# Mutational analysis of a nanobody against a Sphingomonas ribonuclease regulator domain

The surface covered by the binder comprised several β-strands, adjoining loops and a helical segment, and it was rich in aspartate and glutamate. It belonged to the target, a regulator of ribonuclease activity B domain-containing protein from Sphingomonas. The binder was a 126-residue nanobody (VHH).

Target sequence: MTDEQLAEHFAEDDTLLEHLAGDGDRHEIPRDVDVGFVGDPEKLEALADALEAQGWDADEVYEGDDGEHVLEVVREQAITRELIHALTAGMLQIAEKYGVTYDGWGCHLEAGTDH

Starting nanobody: QVQLQESGGGLVQAGGSLRLSCAASGSTRRIRSTGWYRQAPGKEREFVAGINRYDLTLYADSVKGRFTISRDNAKNTVYLQMNSLKPEDTAVYYCAVLVEKFFLEAILRREEYAYWGQGTQVTVSS

Predicted structure:
């Protein structure tokens, strides 16, 4: 992973965070954050074990429509810019280590208790 | 495999309303996002509206405030409520689904959509 490629991922993170902020998201409030990976099922199962050891909840690996397999993991965290950039960098690194592809993150909007 | 069926198109006078439906069948459990695109003659398909599994909704600037996208998961159906229609809204409207992508802004990227419907014509007369 080059520094230029990492910066592209951070720019995509920033774009998403701006959309959420525009809709009223309070990034500091923890919520479930989902992360996806695609690749070979045996490598994804090994990755799931590693991520569970780090405190992620891993779903069962399943086959997608295109023949690739999918792993989804979830953990509660805030989505401040610094935390999301750290998540993205860490997930790219572990995906490379396990020979799978990081497929991004997602979460529900968290606006707090009032409109 | 996912099959998409659009319905609800037709002819309407300017200022009128239509509600489009996109019913999905087949391998629907992993649909991440549904988008509506439109194509006027001689133009490229352009994004209209999208909704993802987290209920994030996005709209093209030209339709904000007039169109509303919504989802009924029990029916595997996404709706586009189109109000205050203008002649420039005349186009074939396509629904499309994005599968297996968590990247939320992928909803705006036409090339990420794996399955497309056949389209439904909307014609707005002056």

All structures and effects reported here were predicted by a structural model and have not been verified by experiment. Residues were numbered sequentially along each chain, without an antibody numbering scheme. Every mutation was in the binder, and each mutant was made from and compared with the best design so far, called the template. The first template was the starting nanobody, which could not be placed reliably on the target.

(1) E100N/I107L/L108R, in CDR3, was expected to enhance affinity. The binder now adopted a defined position, with its N100 grazing target V38 and D103, while its L107 and R108 made no persistent contact. Removing a carboxylate and adding a positive charge may have suited the acidic surface, but the individual effects were not separated. This mutant became the template.

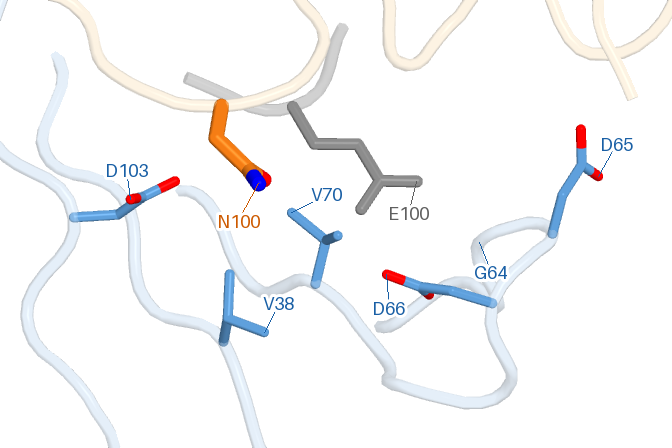
E100N near target V38, V70 and D103, with the old side chain in gray, the new one in orange and target residues in blue. Dashes in these pictures mark polar contacts in a single prediction; some don't hold up in repeat predictions, and the text doesn't count them.

(2) R29I/Y54D was predicted to be strongly deleterious. In the template, R29 of CDR1 rested against target Y62, and Y54 of CDR2 hydrogen-bonded to target D34 while lying over G106, C107 and H108. The mutant had no reliable binding mode. Exchanging the aromatic ring for a carboxylate beside target D34 was a plausible cause, although R29I could have contributed.

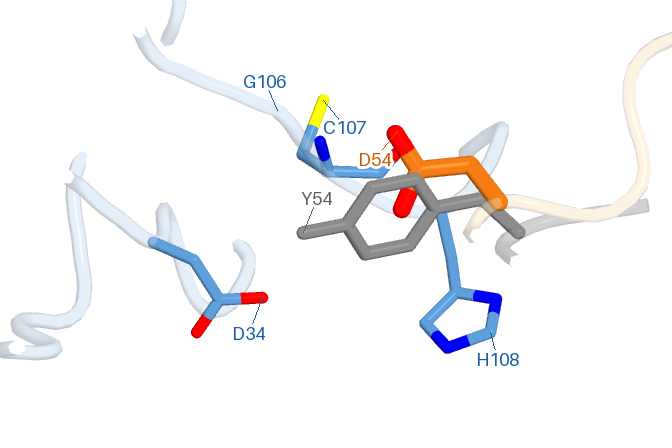
Y54D, overlaid on the template complex, with target D34, G106, C107 and H108.

(3) R53K/Y115R was predicted to be neutral. Binder R53, in CDR2, had formed salt bridges with target D34 and E72, which the shorter lysine only brushed. In CDR3, R115 made a salt bridge with target D65, where tyrosine had made marginal contact. The loss and gain may have offset each other, and the template was kept.

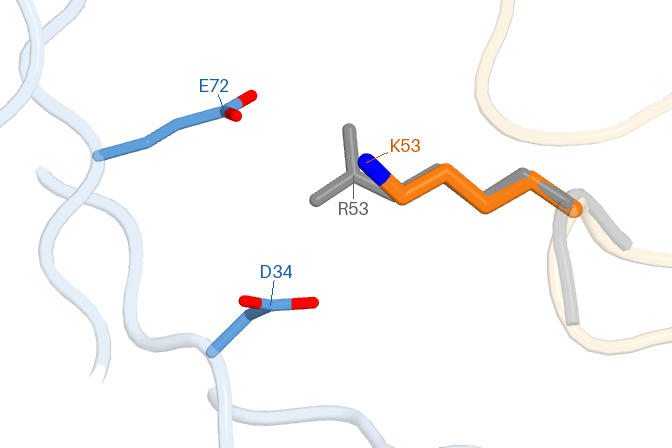
R53K with target D34 and E72.

(4) The Y54M/L104D mutant was predicted to bind far more weakly. It could not be positioned with confidence. Methionine lacked the hydroxyl and ring with which binder Y54 had engaged target D34 and the G106–H108 loop. In CDR3, aspartate replaced a leucine that had leaned on target L16 and H19, putting a charge at a largely nonpolar contact. Either change might have sufficed.

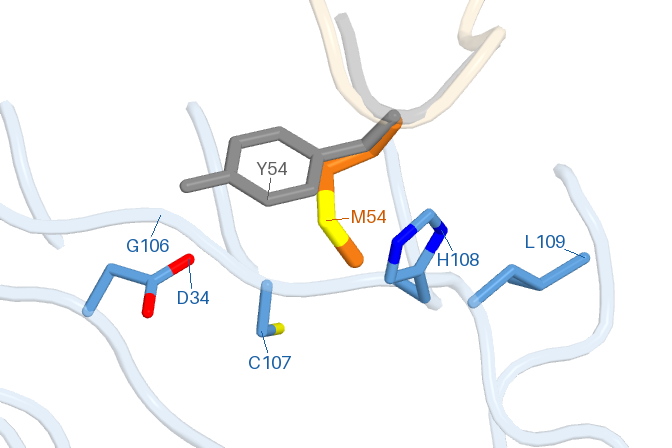
Y54M, overlaid on the template complex, with target D34 and G106–L109.

(5) E105R, alone in CDR3, was strongly disfavored by the calculation. Binder E105 had packed against target T15, and with arginine no dependable complex was obtained. That contact did not explain so large an effect, but the result showed that added positive charge was not always favored on this acidic target.

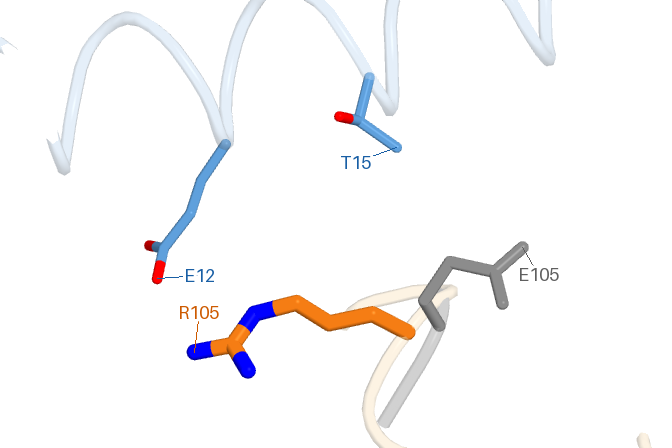
E105R, overlaid on the template complex, with target E12 and T15.

(6) R110P was expected to leave affinity essentially unchanged. Neither residue at this CDR3 position made lasting contact with the target, consistent with its tolerance of so different a side chain. Elsewhere, binder R30 shifted its packing from target Y62 to D65. The template stayed the same.

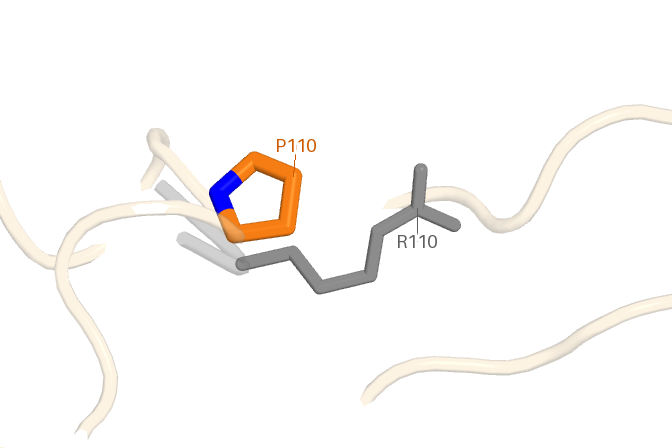
R110P, with no target residue near enough to be shown.

(7) N100L/R110P was predicted to be beneficial. Binder L100 lightly touched target V70 as well as V38 and D103, while P110 of the binder remained out of contact. Because R110P alone had been neutral, the gain probably came from N100L or from the pairing, though such faint contacts offered little explanation. Both mutations were carried forward.

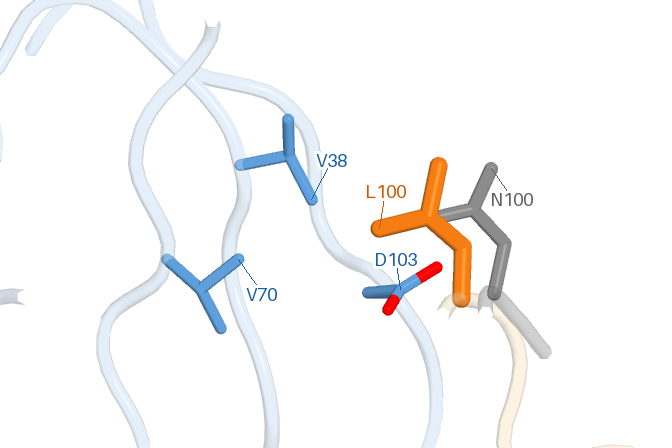
N100L with target V38, V70 and D103.

(8) The calculation favored T28I/V99D/F102M, which became the template. Binder residue 28, in CDR1, had no stable contact before or after. In CDR3, V99 had packed against target D65, whereas D99 lay against target G64 and hydrogen-bonded to the D65 backbone, despite the nearby negative charges of D65 and D66. Binder M102 kept the packing of phenylalanine on target D34, G104 and W105 and added V35, but lost G36, E72 and a main-chain hydrogen bond to D103.

Other contacts rearranged. Binder R30 gained salt bridges with target D59 and E72, and binder L100 settled onto target V70. Binder R32 lost its bridges to target E72 and D103, and binder K101 lost a backbone hydrogen bond to the latter. No single mutation could be credited.

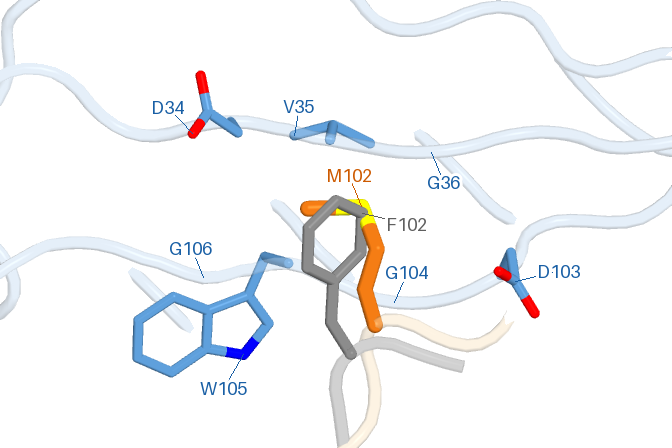
F102M with target D34–G36 and D103–G106.

(9) M102H was neither favored nor disfavored by the calculation. Histidine still covered target G104 and W105 but not D34 or V35. The salt bridges from binder R30 to target D59 and from binder R53 to target D34 were also lost. The site apparently accepted a polar ring that preserved part of the packing, but the mutation was not adopted.

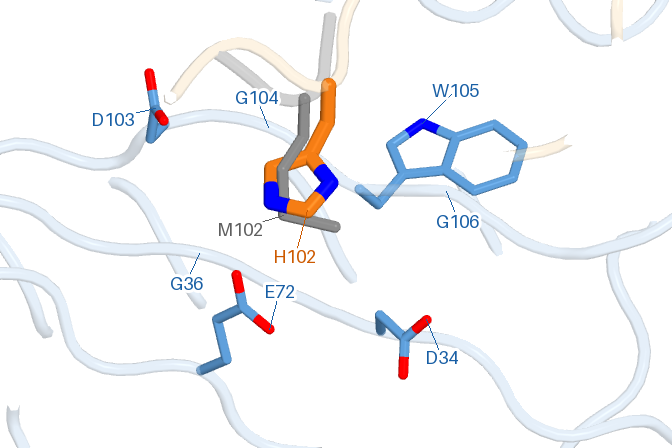
M102H with target D34, G36, E72, G104 and W105.

(10) D99R/M102P was expected to reduce affinity sharply. No credible complex remained, so the hydrogen bond of binder D99 and the packing of binder M102 could no longer be traced. Proline restricts the backbone, lacks an amide hydrogen and has little reach, so it probably fitted poorly against the target strands. Its effect was not separated from that of D99R.

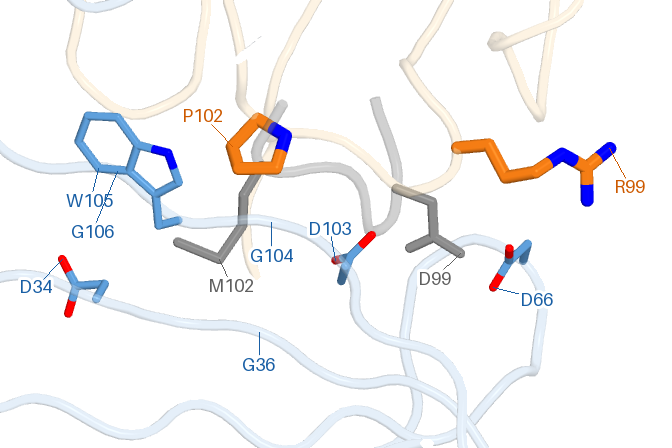
D99R/M102P with target D34, G36, D66 and D103–G106.

(11) The R29H/M102F mutant was predicted to bind about as tightly as the template, which was retained. Binder H29 gave up the contact of arginine with target Y62, and binder R30 lost its salt bridge to target D59. Phenylalanine kept the contacts of methionine and extended onto target G36, E72 and D103. Either the broader packing compensated for the losses, or neither change mattered much.

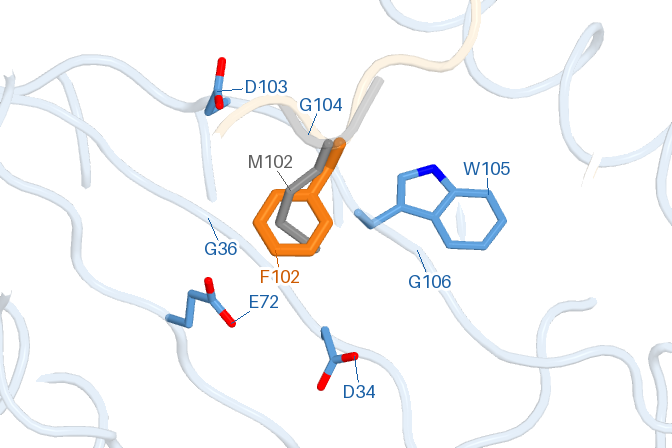
M102F with target D34, G36, E72 and D103–G106.

(12) The reversion L100N was expected to enhance affinity and was kept. Asparagine packed against target V70, as leucine had. Binder K101 switched its salt bridge from target D103 to D66, and binder R30 lost its bridges to target D59 and E72. These contacts did not clearly account for the gain. Taken with mutant 7, the result suggested that the preference at position 100 depended on its neighbors, both of which had since changed.

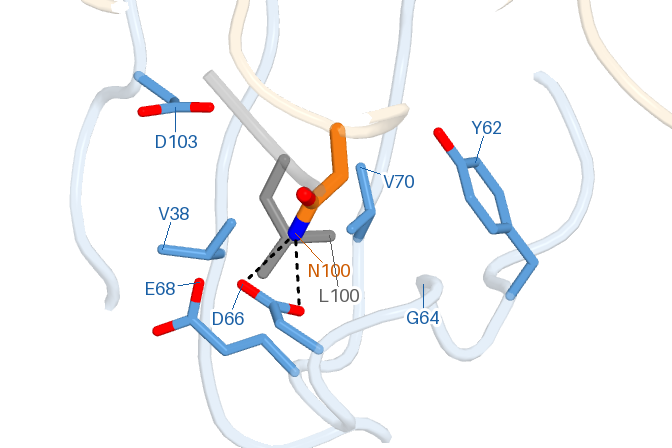
L100N with target V38, D66, V70 and D103.

(13) L98I/D99L/A114L, in CDR3, was predicted to be highly deleterious. Binder L98 had made no regular contact, but binder D99 and A114 had both rested against target D65, with D99 also hydrogen-bonding to its backbone. The mutant had no well-defined position. Two leucines may have crowded this acidic site, or the β-branched isoleucine may have altered the base of the loop.

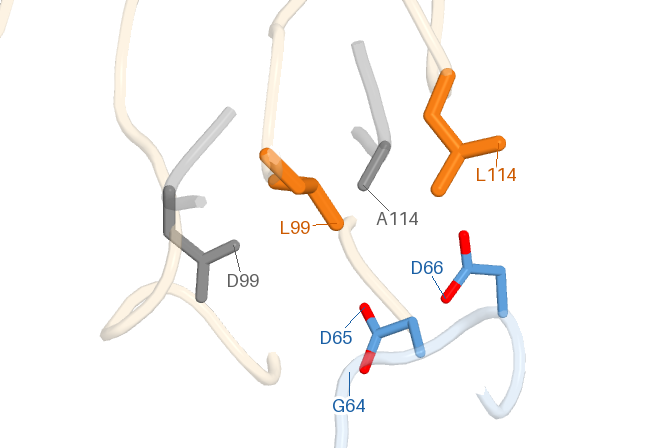
D99L/A114L with target G64, D65 and D66.

(14) D99V/M102F, which restored two starting residues, was strongly disfavored by the calculation. Valine still touched target D65 but made no hydrogen bond. Phenylalanine covered target D34, G104 and W105, whereas methionine in this template also reached V35, G36 and E72. Binder R32 moved from target D65 to E72 and D103, and binder N100 and K101 lost their contacts with target V70 and D66, respectively. The tolerance of M102F in mutant 11 pointed toward D99V or the combination, although the backgrounds differed.

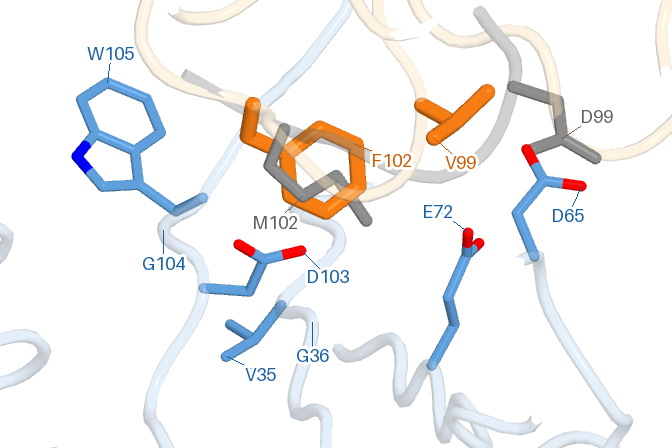
D99V/M102F with target V35, G36, D65, E72 and D103–W105.

(15) Much weaker binding was predicted for L56F/T57V, in CDR2. Binder L56 had packed against target H19 and L20 in the helical segment, whereas phenylalanine met L16 and L20. The backbone hydrogen bond from binder residue 57 to target H19 disappeared. Since valine retains the same backbone groups, this loss suggested a displaced loop, perhaps caused by the larger neighboring ring. Binder K101 also returned from target D66 to D103.

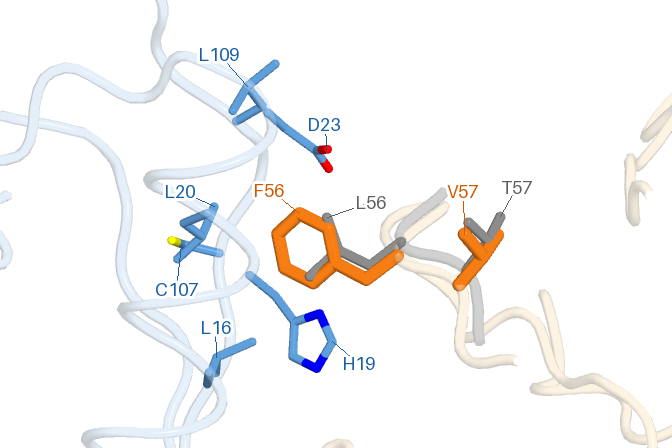
L56F/T57V with target L16, H19, L20 and D23.

(16) The single mutant L104F was predicted to bind more tightly and became the template. Phenylalanine contacted the same target residues as leucine, L16 and H19, and its larger, flat side chain probably covered this helical patch more fully. Binder D99 also gained a hydrogen bond to the backbone of target D66, while approaching that residue's negative charge.

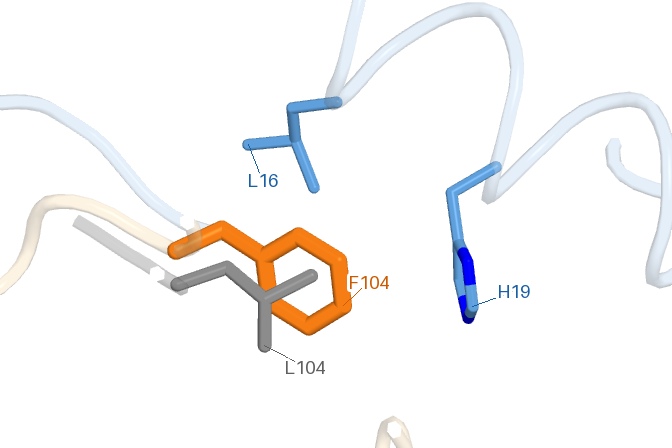
L104F with target L16 and H19.

(17) D99R/K101N was predicted to be beneficial, and both mutations were retained. Binder D99 had hydrogen-bonded to the backbone of target D65 and D66 while sitting near their carboxylates, whereas arginine only skimmed them. Binder N101 packed against target D103, which lysine had scarcely reached in this template. Relief of charge repulsion, closer packing or both may have outweighed the lost hydrogen bonds. The result also made proline the likelier cause of the outcome in mutant 10.

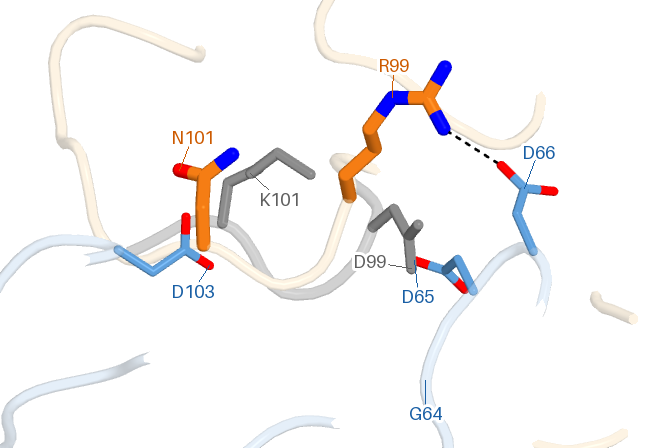
D99R/K101N with target G64, D65, D66 and D103.

Mutant 17 was the best design overall. It carried T28I/V99R/E100N/K101N/F102M/L104F/I107L/L108R/R110P relative to the starting nanobody, had a confidently modeled interface and was predicted to bind far more tightly.

Final nanobody: QVQLQESGGGLVQAGGSLRLSCAASGSIRRIRSTGWYRQAPGKEREFVAGINRYDLTLYADSVKGRFTISRDNAKNTVYLQMNSLKPEDTAVYYCAVLRNNMFFEALRRPEEYAYWGQGTQVTVSS

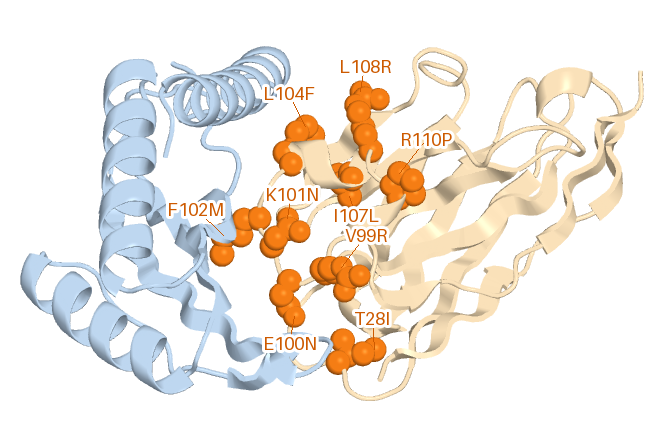
The final complex, with the target in pale blue, the binder in pale orange and side chains that differ from the start as orange spheres.

Taken together, the predictions favored a binder whose CDR3 laid large nonpolar side chains across the strands and helical segment. Binder M102 covered target D34–G36, E72, G104 and W105 and formed a main-chain hydrogen bond with D103. Histidine was tolerated there, and phenylalanine in some backgrounds. Binder F103, which was never varied, contacted target H9 and Y102–G104. At binder position 104, phenylalanine was preferred to leucine against target L16 and H19. In CDR2, the favored designs kept Y54 on target D34 and G106–H108, and L56 and T57 around target H19.

The acidic residues were met by specifically placed arginines. Binder R30 paired with target D59 and E72, binder R32 with target D65, binder R53 with target D34 and E72, and binder R109 with target E12. The calculation ultimately preferred polar residues at binder positions 99–101, with A114 and Y115 of the binder against target D65. Changes to avoid, judged mostly from combined mutations, were loss of the tyrosine at binder position 54, proline at 102, aspartate at 104, L56F/T57V, and replacement of a polar residue at 99 with an aliphatic one. Positive charge alone was not a sufficient guide, since the predictions strongly preferred glutamate to arginine at binder position 105.